The binder covers a largely helical, partly hydrophobic surface on the PadR N-terminal domain-containing transcription regulator of Phytohabitans suffuscus. Nothing here was tested at the bench: structures and effects on binding all come from a model.

Target sequence: MPHNPGRLVLTLTMAKVLRPFLEEPCAPRYGAELIKKTGIPSGTMYPLLKQLRRAGYVESWKEDVDASDAKRPVRTMYLITALGRREAHQQLTELFAQILPRPNPPTVTDPGGILGGA

The starting design, a 74-residue minibinder: SEDEETFERIIRLLRRIEKRGKDEEDEKEIIDLLKKMSPEQFKRLLRRVEEGAESEKTFIEFKFRLLELAARAQ

Structure prediction before any mutation:
Amino acid sequence: MPHNPGRLVLTLTMAKVLRPFLEEPCAPRYGAELIKKTGIPSGTMYPLLKQLRRAGYVESWKEDVDASDAKRPVRTMYLITALGRREAHQQLTELFAQILPRPNPPTVTDPGGILGGA
Amino acid sequence: SEDEETFERIIRLLRRIEKRGKDEEDEKEIIDLLKKMSPEQFKRLLRRVEEGAESEKTFIEFKFRLLELAARAQ
């Protein structure tokens, strides 16, 4: 059987990082743009992008600074991969199963649930 | 069915938020409905949203809005 130990399980915050890419899968984005669009601060965003890149869900490259551009740092561009897009769609459905409350045994119909003070 | 009426109500509210922007009353109503859903009902809601979405972008927007509201329902 094939072994796939490197699957990254997405948290809600990771899914939020991927949302701009799911909306426009062919549009590369840079970190500050993602921070602005998502509201996720840089101290959280860049570790998340690193995790997503290591899992193969996004790819990255340095901006091609061909001209003597304005004196600014070279940006890292990010783009969702085919694997990342597929996993995000599948895992968004699974995230709901983790968030919604699990049904508990009915305590209201159980005489023990009426004991109240005890 | 009652499930389908609930799904239609949620989808109508999502379209209203998309058209008019965020509204605390609309979001609260969706949250209240989501609190009563089982995971199976939610999977059916997502399928209904996917089938009715005009574009993939709209489907993604509705999916994420439902995710965020479901998280707030906890």
């Amino acid at each position: 059987m094939p072994h796939n130990p490197g699957r990254l399980v997405l948290t809600l915050t990771m899914a939020k990082v991927l949302r701009p890419f799911l909306e426009e899968p062919c549009a590369p984005r840079y970190g500050a743009e993602l921070i602005k669009k998502t509201g996720i601060p840089s101290g959280t965003m860049y570790p998340l992008l690193k995790q997503l890149r290591r899992a193969g869900y996004v790819e990255s490259w340095k901006e091609d600074v061909d001209a003597s551009d304005a004196k600014r740092p070279v940006r890292t561009m990010y783009l969702i991969t085919a694997l990342g897009r597929r996993e995000a769609h599948q895992q968004l459905t699974e995230l709901f199963a983790q968030i919604l409350p699990r049904p508990n045994p009915p305590t209201v119909t159980d005489p023990g649930g009426i004991l109240g003070g005890a | 069915s009652e499930d389908e009426e609930t799904f239609e109500r949620i989808i109508r509210l999502l379209r209203r938020i998309e058209k008019r922007g965020k509204d605390e009353e609309d979001e609260k109503e969706i949250i209240d409905l989501l609190k009563k859903m089982s995971p199976e009902q939610f999977k059916r809601l997502l399928r209904r949203v996917e089938e009715g979405a005009e574009s993939e972008k709209t489907f993604i927007e509705f999916k994420f809005r439902l995710l965020e509201l479901a998280a707030r329902a906890q």

Each candidate is made from the current lead and compared with it. Swapped residues belong to the binder, and the residues they touch belong to the target.

Problem: What follows from valine in place of Leu46 and leucine in place of Phe64? Leu46, in helix 3, touches Phe96; Phe64, in helix 4, meets Ala15, Lys16, Arg19, Leu22 and Leu92.

Solution: The candidate is predicted to bind much more weakly. No reliable pose emerges, perhaps because two hydrophobic contacts shrink at once.

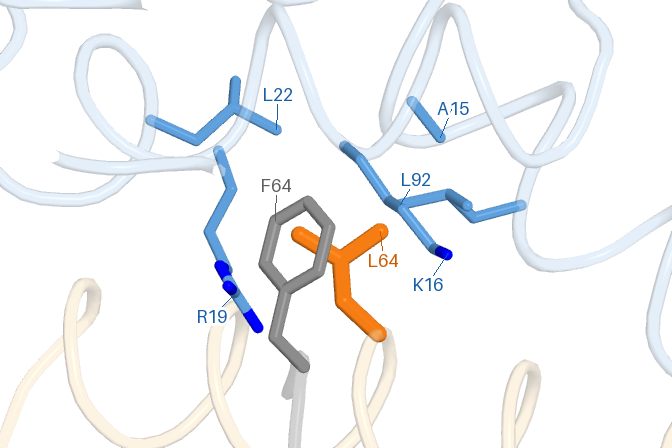
Leucine (new, orange) in place of Phe64 (old, gray), with target Ala15, Arg19 and Leu92 in blue. These views use one predicted model apiece and draw its polar contacts as dashes; some don't hold up in repeat predictions, and the text doesn't count them.

Problem: What about proline in place of Lys22, a loop residue without lasting target contact, and arginine in place of Lys43, which grazes Thr93 from helix 3?

Solution: The pair is predicted to be beneficial and becomes the current lead. Arg43 rests against Thr93, while Pro22 makes no lasting contact. Arginine's broader tip or a stiffer loop could be responsible.

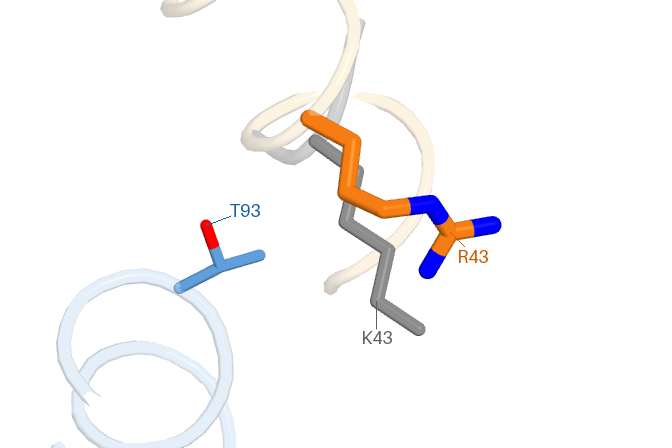
Arginine in place of Lys43, with target Thr93.

Problem: How does methionine fare in place of Lys63, which lies against Leu92 from helix 4?

Solution: This candidate is predicted to bind much more tightly and takes the lead. The binder shifts, Met63 touches Leu92, Thr93 and Phe96, and binder Arg43 gains a salt bridge to target Glu94. A flexible, uncharged chain probably suits this greasy patch better than a charge that is costly to bury.

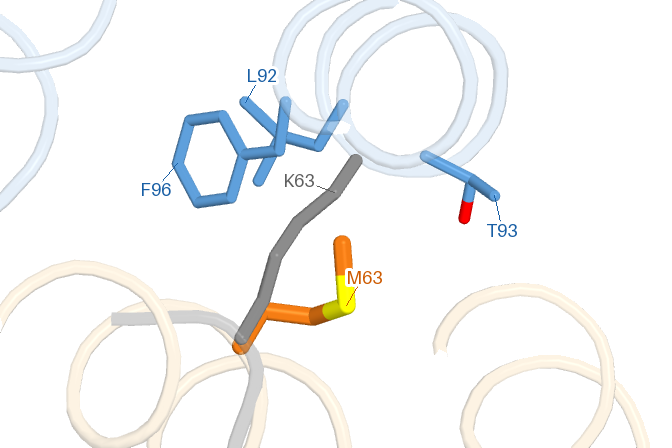
Methionine in place of Lys63, with target Leu92, Thr93 and Phe96.

Problem: Arg47 touches Thr93, and Ile60 touches Leu22. What happens with histidine in place of Arg47 and methionine in place of Ile60?

Solution: Together they are predicted to be strongly deleterious. Met60 adds Glu23 and His89, but His47 loses contact, and the shifted binder gives up Arg43's salt bridge. These losses may outweigh the gains.

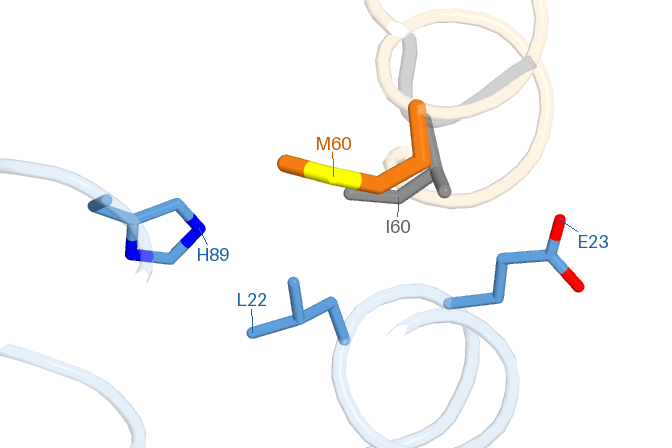
Methionine in place of Ile60, with target Leu22, Glu23 and His89.

Problem: What of glycine in place of Glu50, which hydrogen-bonds to Thr93, and methionine in place of Phe64, now against Ala15, Arg19 and Phe96?

Solution: The result is predicted to bind far more weakly, and the model cannot place it with confidence. Glycine may loosen helix 3, and methionine lacks the flat ring; either could matter.

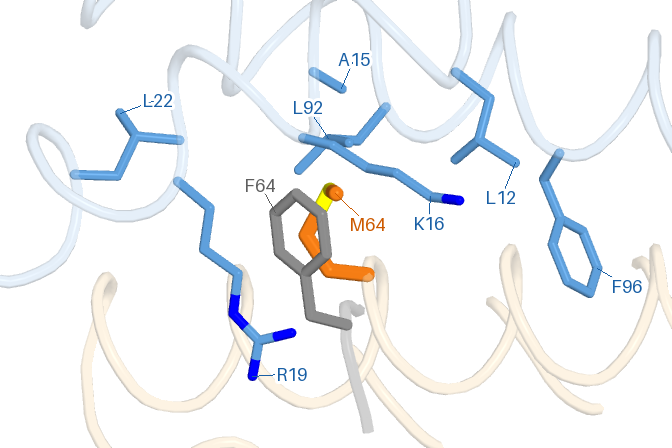
Methionine in place of Phe64, with target Ala15, Arg19 and Phe96.

Problem: Pro39, in helix 3, rests on Leu100. What does leucine in place of Pro39 do?

Solution: It is predicted to be strongly deleterious. Leu39 meets Ala97 instead, and binder Glu50 loses its hydrogen bond to target Thr93. Proline's rigidity may help position the helix, though the contacts hardly explain so large an effect.

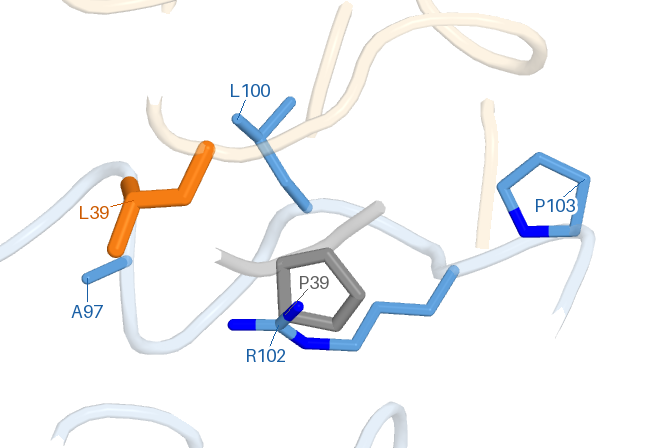
Leucine in place of Pro39, with target Ala97 and Leu100.

Problem: What comes of arginine in place of Lys35, in helix 2 without lasting contact, and valine in place of Leu46, which touches Phe96 and Ala97?

Solution: The candidate is predicted to bind much more weakly. The pose moves, Arg35 only brushes Pro101, and Val46 loses Ala97. Valine is shorter and less suited to helices, a plausible cause, although it is never tested alone.

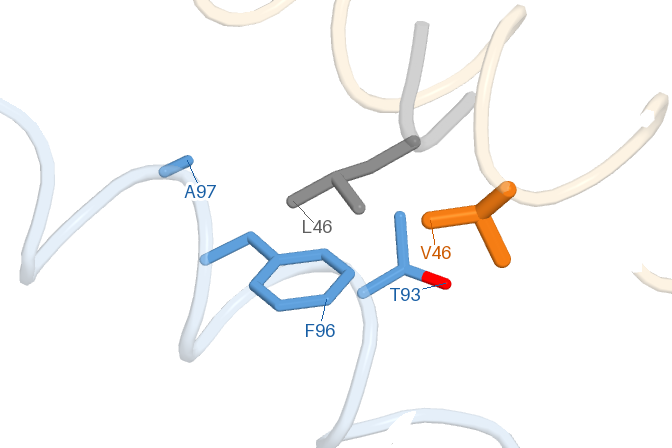
Valine in place of Leu46, with target Phe96 and Ala97.

Problem: Arg43 pairs with Glu94 and touches Ala97, while Phe59 meets His89 and Leu92. How do tyrosine in place of Arg43 and histidine in place of Phe59 fare?

Solution: They are predicted to be highly deleterious. In a shifted pose, Tyr43 touches Thr93 and hydrogen-bonds to Ala97's backbone, while His59 loses contact. That probably fails to repay a lost salt bridge and hydrophobic contact.

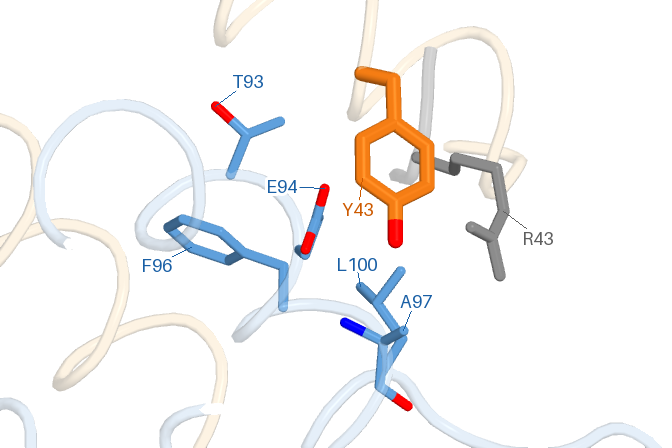
Tyrosine in place of Arg43, with target Thr93, Glu94 and Ala97.

Problem: What is the effect of leucine in place of Glu68, the helix 4 salt-bridge partner of Arg19?

Solution: This design is predicted to bind far more weakly. Leu68 finds no lasting partner, the binder moves, and Arg43's salt bridge disappears too. The acid likely helps hold the binder in register.

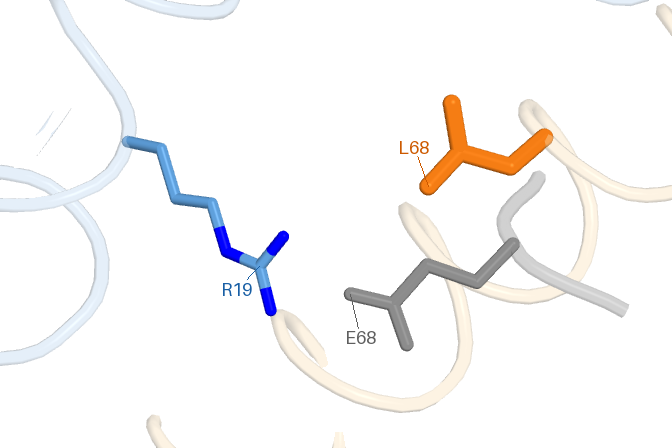
Leucine in place of Glu68, with target Arg19.

Problem: What about aspartate in place of Arg43, which meets Glu94 and Ala97, and tryptophan in place of Phe64, which meets Ala15, Arg19 and Phe96?

Solution: The combination is predicted to be strongly deleterious. Trp64 spreads over Leu12, Ala15, Lys16, Arg19 and Leu92, but Asp43 loses contact. Repulsion from Glu94 or the larger ring's fit could be at fault.

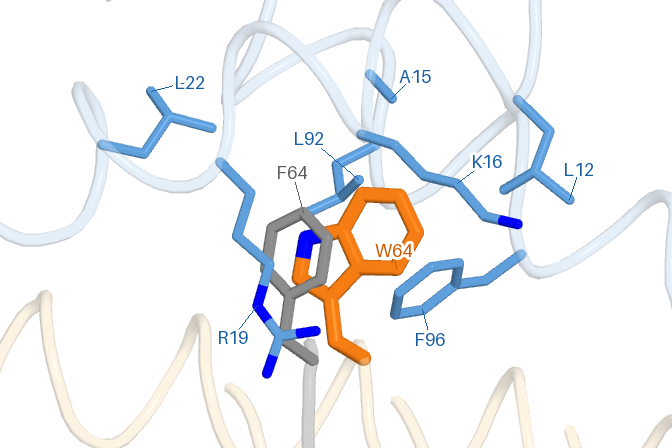
Tryptophan in place of Phe64, with target Leu12, Ala15, Lys16, Arg19 and Leu92.

Problem: In the current lead, Glu56 forms a salt bridge with Arg85. What does aspartate in place of Glu56 do?

Solution: The swap is predicted to be neutral and is not kept. Asp56 retains the bridge, touches Leu22 and hydrogen-bonds to His89. Keeping the charge may make it an even trade.

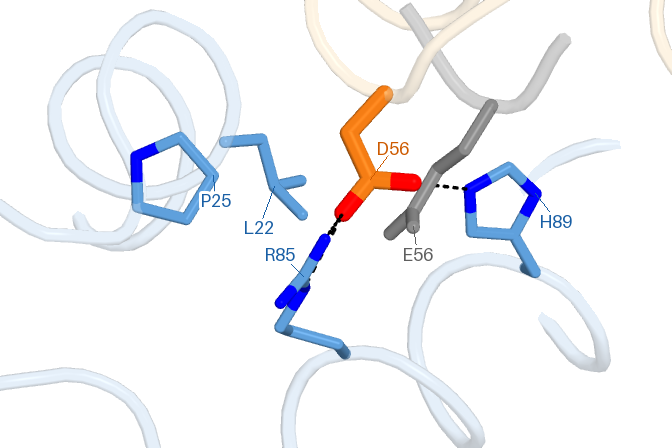
Aspartate in place of Glu56, with target Leu22, Arg85 and His89.

Problem: Phe42, in helix 3, lies against Leu100. What happens with lysine in place of Phe42?

Solution: The candidate is predicted to bind more tightly and becomes the current lead. Lys42 runs along Phe96 and Ala97 and hydrogen-bonds to Ile99's backbone. The pose shifts, bringing binder Leu34 and Leu45 onto target Phe96. Lysine probably works twice over, its carbon chain covering hydrophobic surface and its amine reaching a backbone carbonyl.

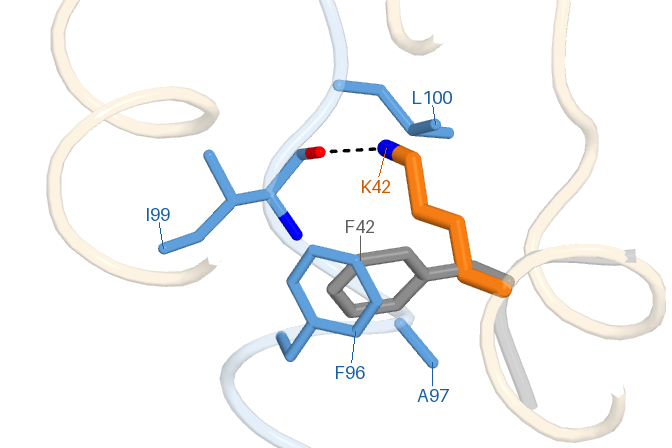
Lysine in place of Phe42, with target Phe96, Ala97 and Ile99.

Problem: Glu56 now only skims Leu22. What of serine in place of Glu56?

Solution: This is predicted to be neutral, so the lead stands. Ser56 has no lasting contact, suggesting that this position contributes little.

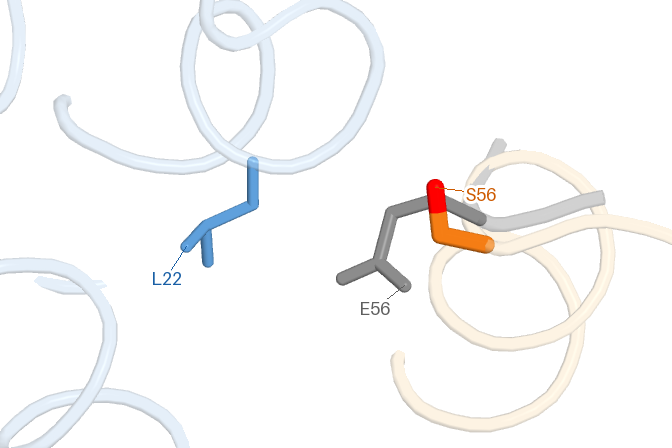
Serine in place of Glu56, with target Leu22.

Problem: How does leucine fare in place of Lys42, which touches Phe96 and Ala97 and bonds to Ile99's backbone?

Solution: It is predicted to be strongly deleterious. Leu42 keeps only Phe96, and neighboring Arg43 loses its salt bridge. Hydrophobicity alone seems insufficient without lysine's reach and amine.

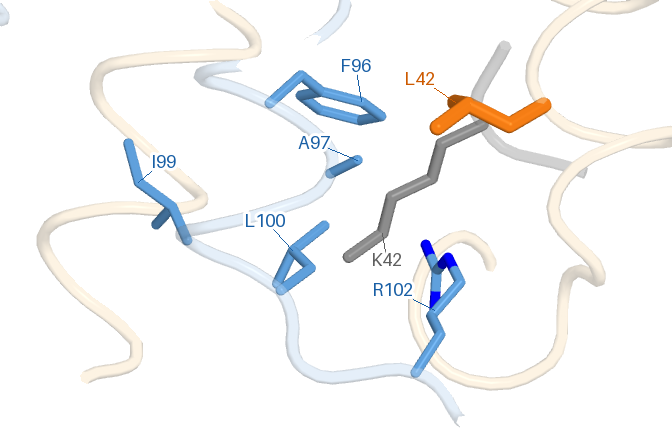
Leucine in place of Lys42, with target Phe96, Ala97 and Ile99.

Problem: Leu67, in helix 4, sits against Leu95 and Phe96. What follows from glutamate in place of Leu67?

Solution: The design is predicted to bind much more weakly. The binder shifts, and Glu67 lies among Leu12, Phe96 and Ile99. Burying a carboxylate among nonpolar side chains is the likely cost.

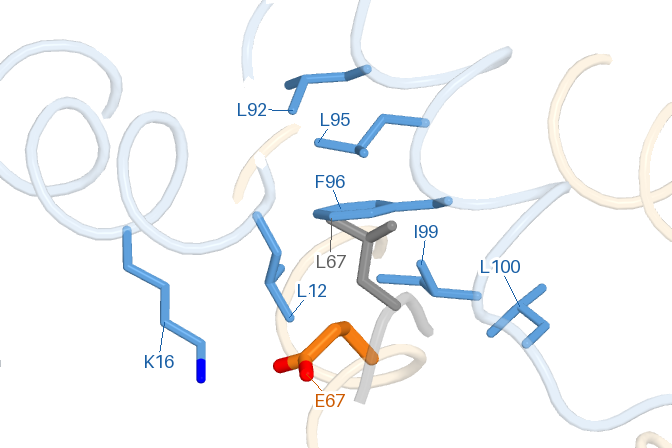
Glutamate in place of Leu67, with target Leu12, Phe96 and Ile99.

Problem: What comes of tryptophan in place of Lys35, which lacks lasting contact, and arginine in place of Ile60, which touches Leu22 and Glu23?

Solution: The pair is predicted to be neutral and is set aside. Trp35 reaches Leu100, and Arg60 keeps the old contacts and adds a hydrogen bond to His89. The contacts do not explain why these additions bring no gain.

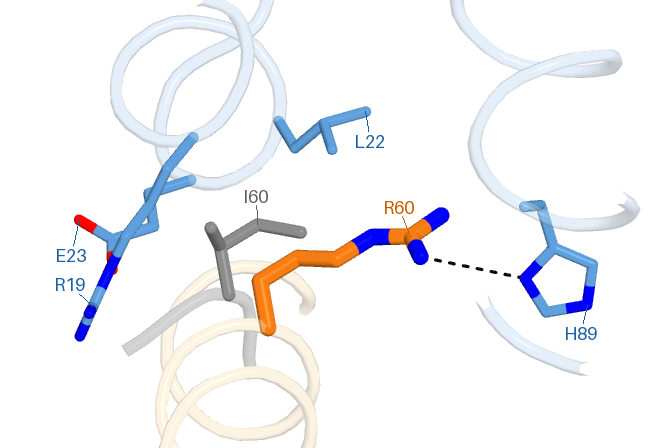
Arginine in place of Ile60, with target Leu22, Glu23 and His89.

Problem: Leu67 touches Leu95 and Phe96, and Ala71, a turn further on, grazes Ile99. What about isoleucine in place of Leu67 and leucine in place of Ala71?

Solution: This candidate is predicted to bind more tightly and takes the lead. Ile67 adds Leu92, and Leu71 settles against Ile99. Fuller hydrophobic coverage is the likely reason, though neither swap can be credited separately.

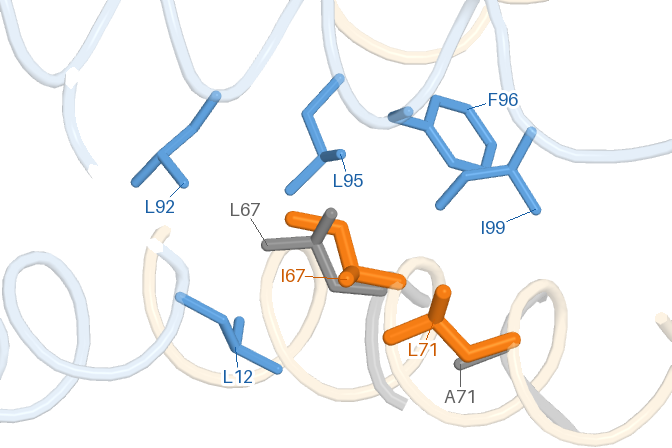
Isoleucine in place of Leu67 and leucine in place of Ala71, with target Leu92, Leu95, Phe96 and Ile99.

Problem: What do glutamine in place of Phe64 and methionine in place of Ile67 do? Phe64 covers Ala15, Arg19 and Leu92; Ile67 covers Leu92, Leu95 and Phe96.

Solution: They are predicted to be highly deleterious. Gln64 keeps only Arg19, and Met67 only Phe96, which probably leaves the hydrophobic center poorly filled.

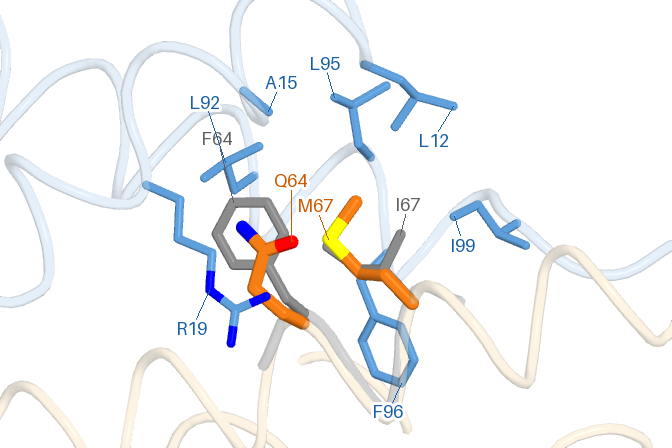
Glutamine in place of Phe64 and methionine in place of Ile67, with target Arg19, Leu92 and Phe96.

Problem: What happens with glutamate in place of Lys42, which meets Phe96, Ala97 and Ile99's backbone, and leucine in place of Phe64, which meets Ala15, Arg19 and Leu92?

Solution: The result is predicted to bind far more weakly. Leu64 keeps the same partners, while Glu42 touches Phe96 and Leu100 without the backbone bond, and Arg43's salt bridge goes. A carboxylate cannot donate that hydrogen bond, which points toward position 42, though the smaller leucine may contribute.

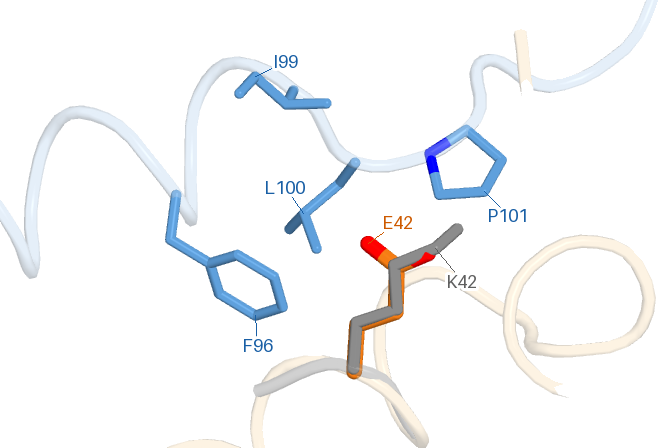
Glutamate in place of Lys42, with target Phe96, Ile99 and Leu100.

The best design overall carries Pro22, Lys42, Arg43, Met63, Ile67 and Leu71. It has a confidently modelled interface and is predicted to bind much more tightly than the start.

Final sequence: SEDEETFERIIRLLRRIEKRGPDEEDEKEIIDLLKKMSPEQKRRLLRRVEEGAESEKTFIEFMFRLIELALRAQ

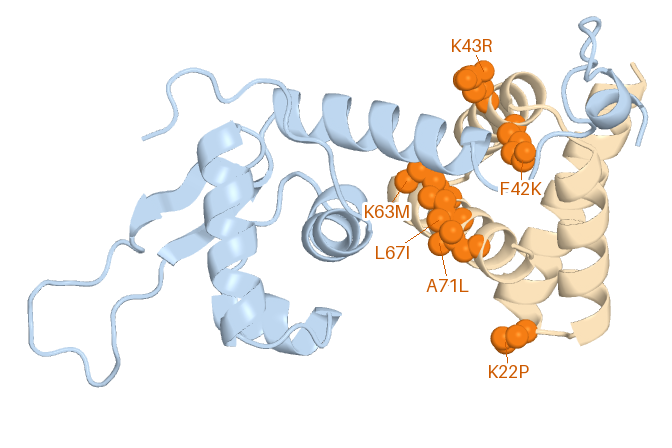
The final complex, with the target pale blue, the binder pale orange and side chains that differ from the start as orange spheres.

The predictions favor a binder that covers target Leu92, Leu95, Phe96 and Ile99 with nonpolar side chains: methionine at binder position 63, isoleucine at 67 with leucine at 71, and leucine at 46. Phenylalanine at 64 lies over target Ala15 and Arg19; every candidate replacing it is predicted to bind much more weakly, though each carries a second swap.

Around this center, the predictions favor lysine at binder position 42 for the backbone of target Ile99, arginine at 43 for target Glu94, and keeping Pro39 and Glu68. Position 56 tolerates aspartate or serine. They argue against a charge in the hydrophobic center, losing the positive side chains at 42 and 43, and accepting extra contacts at the expense of these pairings.